# Fitting a nanobody to the S1 domain of Rrp4

The surface this nanobody covers is a largely hydrophobic patch of β-strands, bordered by loops and short helices. It belongs to the S1 motif domain of the exosome complex component Rrp4 from Thermosphaera aggregans.

Target: DDLVIGIVENVGVTAWTLDIRSPYPGVLNASEVIEGFNPLIHNLRNYLDTGDFVIGRIALFDRTRDPVITVKGK

Starting nanobody: QVQLQESGGGLVQAGGSLRLSCAASGRTSSILAVGWFRKAPGKEREFVAAIVLSGGSTYYADSVKGRFAFSRDNAKNTVYLQMNSLKPEDTAVYYCVALARVRDSSGNLVLPNYWGQGTQVTVSS

Predicted complex (target, then binder):
């Protein structure tokens, strides 16, 4: 139940990096946002751009890697 | 597919109150959350507050916590931000933003942000 508010910091090819107000950036994979994600046809900037906000949950964090964020569910 | 209209801004003396409104139209059933951001001259855009419509959880920036509060009128597809104990530092253009769940032109389900045009809040000392 670790809800976080993230602000898009970087737009990658397969994921966004989010500022989640922590020492670690959050990683939001494109498949969380884009159904049927295909990197050959989908440009992530068209879906979320730097400065956009996201509300999600930390799905995976073990302090050895950046936290993975999920927006699926609630 | 979602349009937002802010209202309720204006000029107020320090210590005063304003209530901002964010009225949504279009495909409003797709909206998951509404937030407010503000932009003052010479500063970067700053997160202010957000409400998750499912369950009603609210989030506030530390600088406004305890002074600002959400409420909403689901029948009007409107959220309100009550702003109390206003300070000159709260002066900014306030934008509401909706995080929605919609289908794009290819039928993929996506989570776009829709932004309003902004409403000016000016707090005089």
């Amino acid at each position: 139940d670790d809800l976080v508010i993230g602000i898009v910091e970087n737009v990658g090819v397969t994921a966004w990096t989010l500022d989640i107000r922590s020492p670690y950036p959050g990683v939001l994979n494109a498949s969380e946002v884009i159904e049927g994600f295909n990197p050959l046809i989908h440009n992530l900037r068209n879906y979320l751009d730097t400065g956009d906000f996201v509300i999600g949950r930390i799905a995976l964090f073990d302090r050895t890697r950046d936290p993975v964020i999920t927006v699926k569910g609630k | 597919q979602v349009q937002l209209q802010e209202s309720g801004g204006g000029l107020v003396q320090a210590g005063g109150s304003l209530r901002l409104s964010c009225a949504a139209s279009g495909r409003t059933s797709s909206i998951l959350a509404v937030g407010w951001f503000r932009k003052a001259p010479g500063k970067e855009r700053e997160f202010v507050a957000a409400i998750v419509l499912s369950g009603g959880s609210t989030y506030y920036a530390d600088s406004v916590k305890g002074r600002f509060a959400f409420s909403r009128d689901n029948a009007k597809n409107t959220v309100y931000l009550q702003m109390n104990s206003l300070k000159p530092e709260d002066t900014a253009v306030y934008y509401c933003v909706a995080l929605a769940r919609v289908r794009d032109s290819s039928g993929n389900l996506v989570l776009p942000n829709y932004w309003g045009q902004g409403t000016q809040v000016t707090v005089s000392s």

Every structure and binding outcome here is a computer prediction, with designs judged by a model's score for the interface. Residues are numbered sequentially along each chain, not by an antibody scheme. Each candidate makes one or two swaps in the nanobody and is compared with the working design, the best so far.

## 1. Leu111 to Ile

Problem: What does changing Leu111 to Ile in CDR3 do?

Solution: The score is about level, so Leu stays. Leu packs on the target's Val33 and Val71, while Ile reaches only Val71. The binder's Asn108 also loses contacts, but its Asn113 gains one with the target's Phe53, which may compensate.

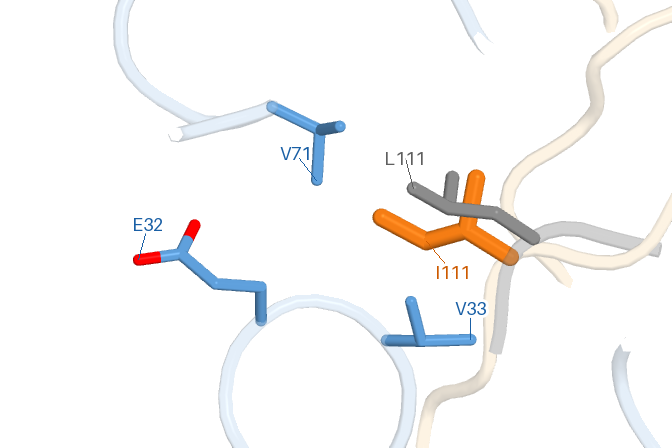
Leu111 to Ile, with the old side chain gray, the new one orange, and the target's Glu32, Val33 and Val71 blue. Here and below, any dashes link polar atoms that lie close in one sampled model; the text follows the consensus of the predictions, so the two can differ.

## 2. Asn113 to Met

Problem: How does the design fare with CDR3's Asn113 changed to Met?

Solution: It is inferior by the score and is dropped. Asn rests against the target's Asp52 and hydrogen-bonds to the backbone of Phe53. Met cannot offer that amide bond, a plausible cause, though the model finds no reliable pose.

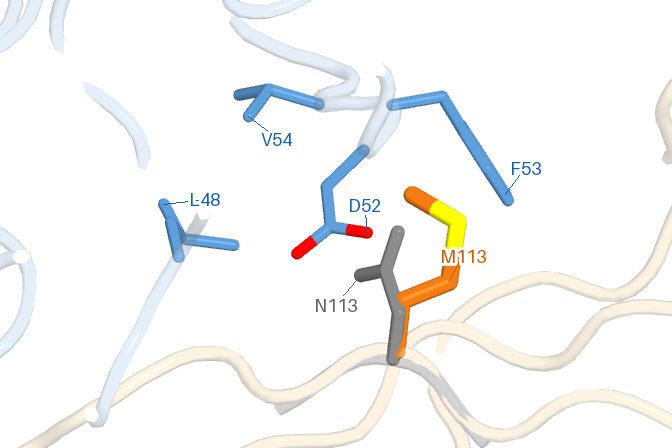
Asn113 to Met, laid onto the earlier pose near the target's Asp52 and Phe53.

## 3. Leu99 to His

Problem: What follows from swapping Leu99 to His in CDR3?

Solution: The candidate is superior by the score and becomes the working design. Leu touches only the target's Phe53. His lies along Phe53, Val54 and Ile55, hydrogen-bonding to the backbone of Phe53 and Ile55. Wider coverage of this strand may explain the gain.

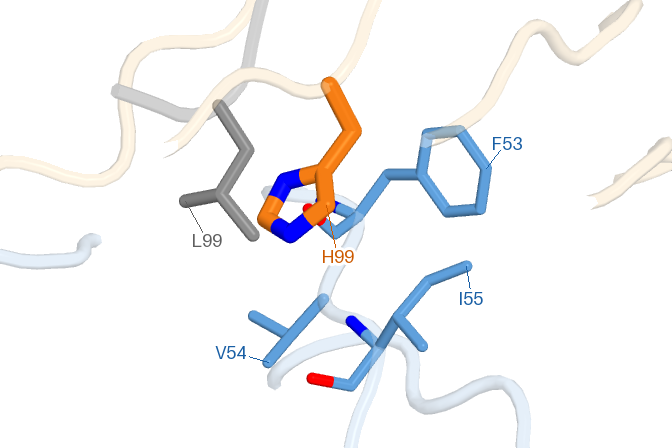
Leu99 to His beside the target's Phe53, Val54 and Ile55.

## 4. Ala50 to Pro, Ser106 to Asn

Problem: What happens with Ala50 to Pro in CDR2 and Ser106 to Asn in CDR3?

Solution: By the score the pair is inferior, and neither is kept. Position 50 trades the target's Phe53 for Ile5, while position 106 loses its faint touch on Glu35. The binder's Arg45 and Asn108 each lose a hydrogen bond to the target backbone. Neither swap can be blamed alone.

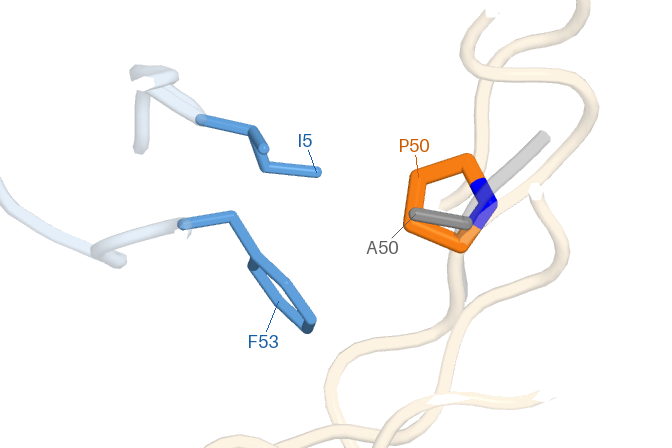
Ala50 to Pro near the target's Ile5 and Phe53.

## 5. Pro112 to Val

Problem: How does Pro112 to Val in CDR3 affect the design?

Solution: Val proves superior by the score and is carried forward. Pro has no lasting contact, whereas Val packs on the target's Tyr47. The binder's Leu109 also shifts its backbone pairing from the target's Val33 to Glu35, so removing the rigid proline may let the loop settle differently.

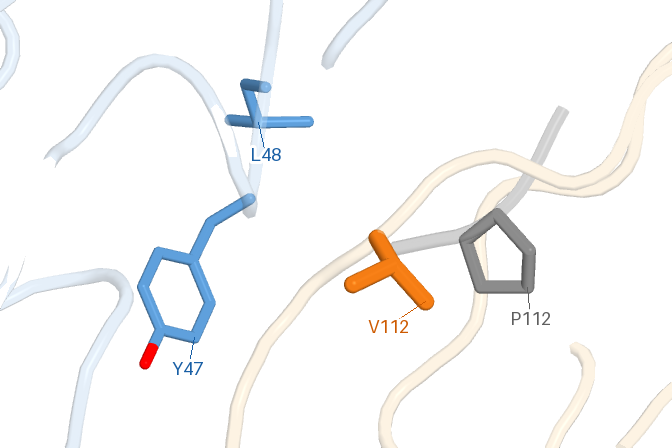
Pro112 to Val beside the target's Tyr47 and Leu48.

## 6. Asn113 to Phe

Problem: What comes of changing CDR3's Asn113 to Phe?

Solution: The result is far inferior by the score, and Asn stays. Phe reaches the target's Leu48 but gives up the Asp52 contact and the Phe53 backbone bond. Contacts rearrange elsewhere too, suggesting that a bulky ring is a poor substitute for this small polar anchor.

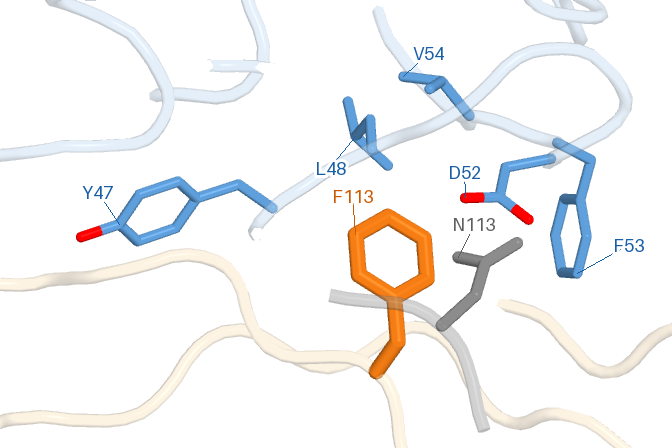
Asn113 to Phe among the target's Leu48, Asp52 and Phe53.

## 7. Val52 to Asn, Val110 to Phe

Problem: How do Val52 to Asn in CDR2 and Val110 to Phe in CDR3 fare together?

Solution: They are superior by the score, and both join the working design. Asn52 keeps the contact with the target's Ile55. Phe110 leaves the target's Ile34 but stays on Tyr47, which the binder's Val112 no longer touches. Packing between aromatic rings could help, but neither swap is tested alone.

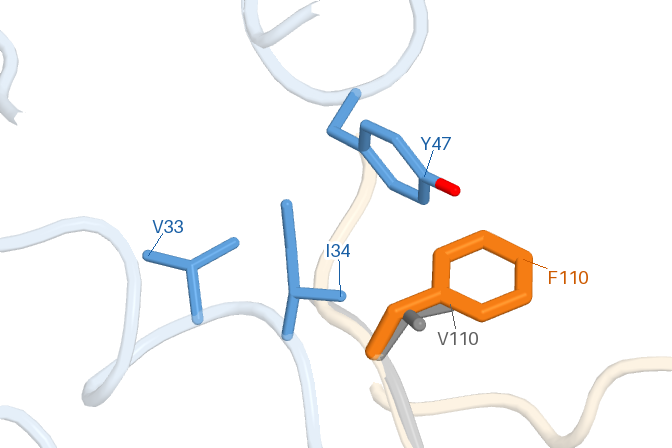
Val110 to Phe near the target's Val33, Ile34 and Tyr47.

## 8. Ala33 to Thr

Problem: What is the effect of Ala33 to Thr in CDR1?

Solution: The score marks it as far inferior, so Ala remains. Both residues pack on the target's Phe53 and Ile55, and the contacts do little to explain the drop. A hydroxyl may be costly against these nonpolar side chains.

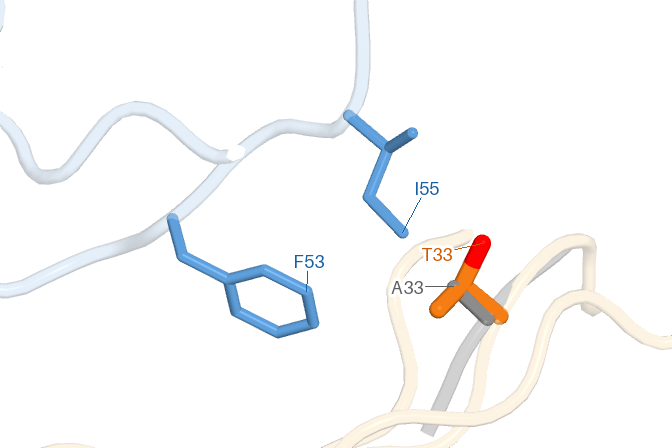
Ala33 to Thr against the target's Phe53 and Ile55.

## 9. Phe110 to Ile, Asn113 to Tyr

Problem: What do Phe110 to Ile and Asn113 to Tyr, both in CDR3, produce?

Solution: This candidate is far inferior by the score and is discarded. It removes the ring on the target's Tyr47 and the amide bonded to Phe53, and its pose is uncertain. The earlier results at position 113 make Tyr a suspect, but Ile may contribute.

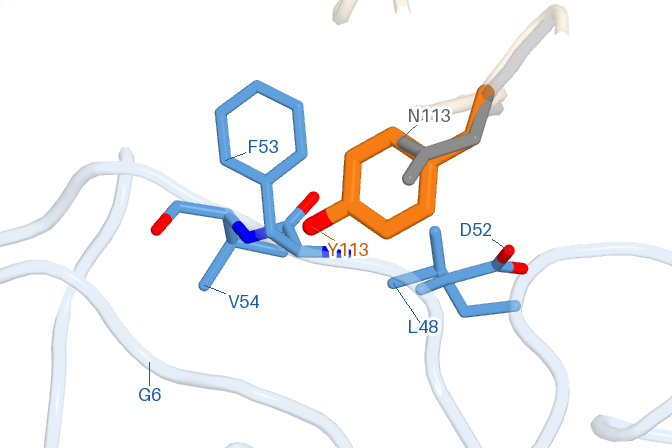
Asn113 to Tyr, laid onto the earlier pose near the target's Leu48, Asp52 and Phe53.

## 10. Ala33 to Ser

Problem: Where does Ala33 to Ser in CDR1 leave the design?

Solution: Far inferior by the score, Ser is not kept. It holds the target's Ile55 but loses Phe53. Since Ser is smaller than Thr and also fares badly, their shared hydroxyl is a likelier cause than bulk alone.

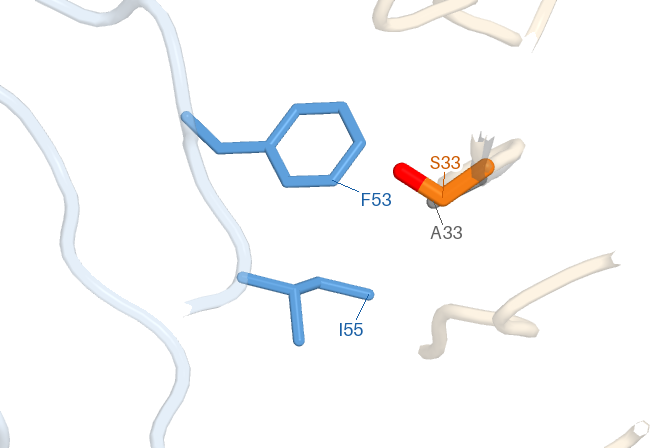
Ala33 to Ser against the target's Phe53 and Ile55.

## 11. Val97 to Tyr

Problem: What happens when Val97, at the base of CDR3, becomes Tyr?

Solution: The design is far inferior by the score, and Val stays. Val packs on the target's Phe53, while the Tyr variant cannot be placed with confidence. There may be no room for a second ring here.

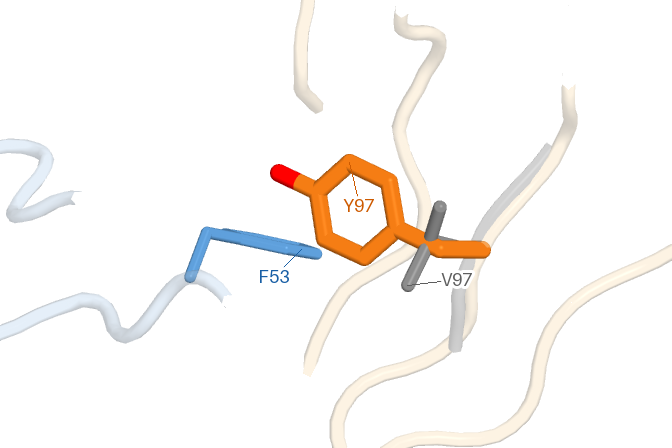
Val97 to Tyr, laid onto the earlier pose beside the target's Phe53.

## 12. His99 to Ile

Problem: How does His99 to Ile in CDR3 compare?

Solution: Ile comes out inferior by the score and is set aside. It still packs on the target's Phe53 and Val54 but lacks the backbone bond to Phe53. The binder's Ala33 also loses both its contacts, so the branch close to Ile's backbone may disturb nearby packing.

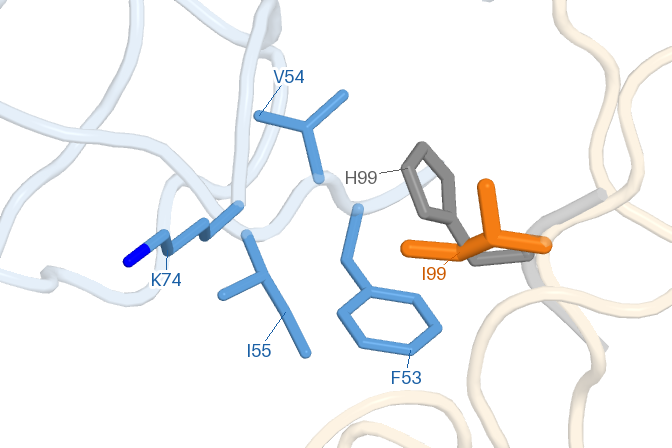
His99 to Ile along the target's Phe53, Val54 and Ile55.

## 13. Ile51 to Leu, His99 to Leu

Problem: What results from Ile51 to Leu in CDR2 with His99 to Leu in CDR3?

Solution: The pair is superior by the score and forms the new working design. Position 51 has no stable target contact before or after. Leu99 packs on the target's Phe53 and Val54 without the hydrogen bond that His makes, so that bond appears dispensable here. The contacts do not explain the gain. This reverses candidate 3, perhaps because the surrounding residues have changed.

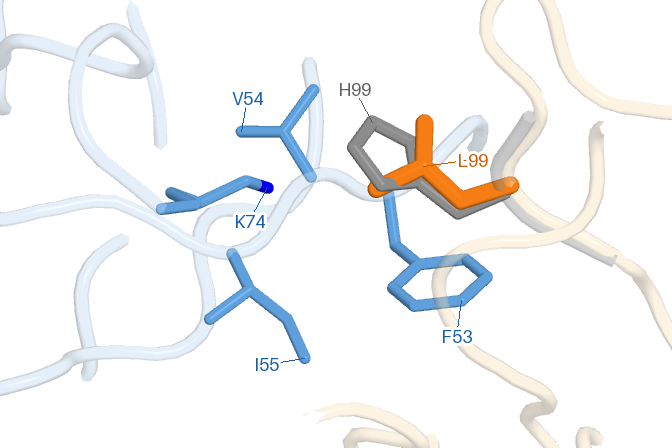
His99 to Leu along the target's Phe53, Val54 and Ile55.

## 14. Leu109 to Trp

Problem: What does Leu109 to Trp in CDR3 change?

Solution: By the score the two are comparable, and Leu remains. Both bond to the target's Glu35 through their backbone. Trp adds packing on Glu32, Val33 and Glu35 and another hydrogen bond, yet brings no clear predicted benefit. The backbone probably does the main work.

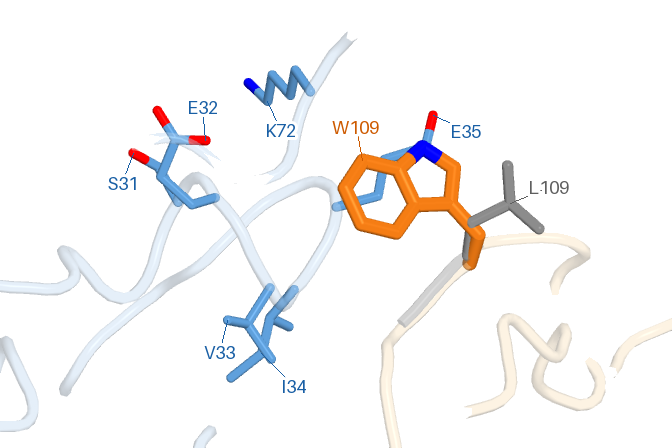
Leu109 to Trp near the target's Glu32, Val33 and Glu35.

## 15. Leu111 to Pro

Problem: How does the design respond to Leu111 to Pro in CDR3?

Solution: It is far inferior by the score, so Leu is retained. Pro still touches the target's Val33 but loses Val71 and the backbone bond to Val33. The binder's Leu109 also loses its bonds to Glu35. Proline has no backbone NH, which likely breaks the pairing along this stretch.

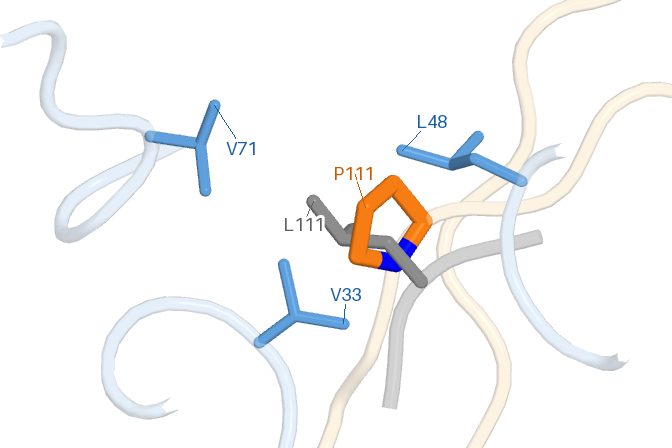
Leu111 to Pro near the target's Val33, Leu48 and Val71.

## 16. Gly35 to Thr

Problem: What is the outcome of Gly35 to Thr in CDR1?

Solution: Thr is far inferior by the score and is dropped. Gly only grazes the target's Phe53, and the variant has no dependable pose. Glycine may matter by leaving space for the ring.

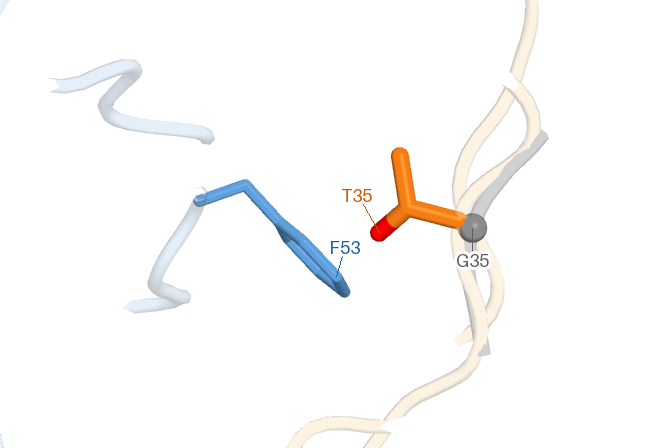
Gly35 to Thr, laid onto the earlier pose beside the target's Phe53.

## 17. Asn52 to Gln

Problem: What difference does Asn52 to Gln in CDR2 make?

Solution: The score is essentially unchanged, and Asn stays. Both amides pack on the target's Ile55, so the extra length seems tolerated.

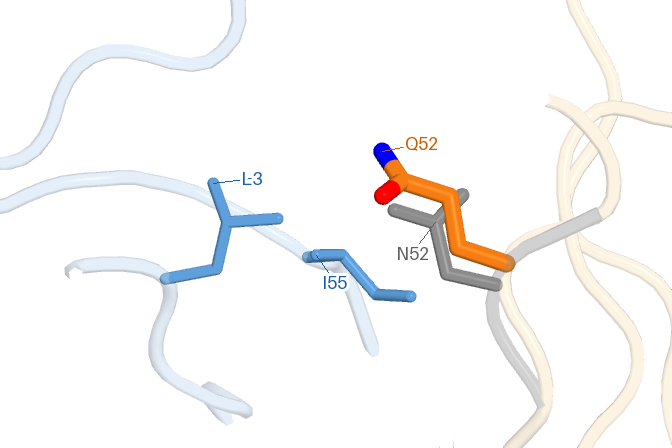
Asn52 to Gln near the target's Leu3 and Ile55.

## What this target wants

The best design is candidate 13, far superior to the start by the score and with a confidently predicted interface. It carries Ile51 to Leu, Val52 to Asn, Val110 to Phe and Pro112 to Val, with position 99 back at Leu.

Final nanobody: QVQLQESGGGLVQAGGSLRLSCAASGRTSSILAVGWFRKAPGKEREFVAALNLSGGSTYYADSVKGRFAFSRDNAKNTVYLQMNSLKPEDTAVYYCVALARVRDSSGNLFLVNYWGQGTQVTVSS

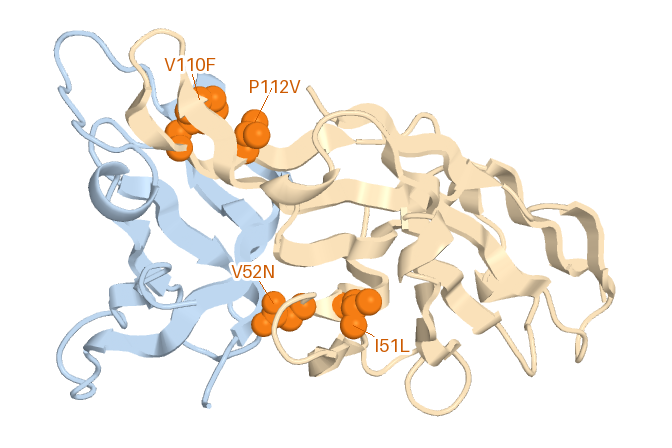
The final complex, with the target pale blue, the binder pale orange and side chains that differ from the start as orange spheres.

The predictions favor a close, nonpolar fit around the target's Phe53, provided by the binder's Ala33, Phe37, Val97 and Leu99, with Gly35 leaving room. Position 99 also accepts His, depending on context. The binder's Phe47 and Tyr59 extend the cover across the target's Leu3, Ile5 and Ile7.

In CDR3, they favor a small amide at 113, bonded to the target's Phe53 backbone, and backbones at 109 and 111 free to pair with the target's Glu35 and Val33. Leu or Ile suits 111, and Phe110 covers the target's Tyr47. Side chains at binder positions 52 and 109 have some latitude.

The predictions argue against hydroxyls at binder position 33, added bulk at 35 or 97, Ile at 99, proline at 111, and large hydrophobic residues at 113.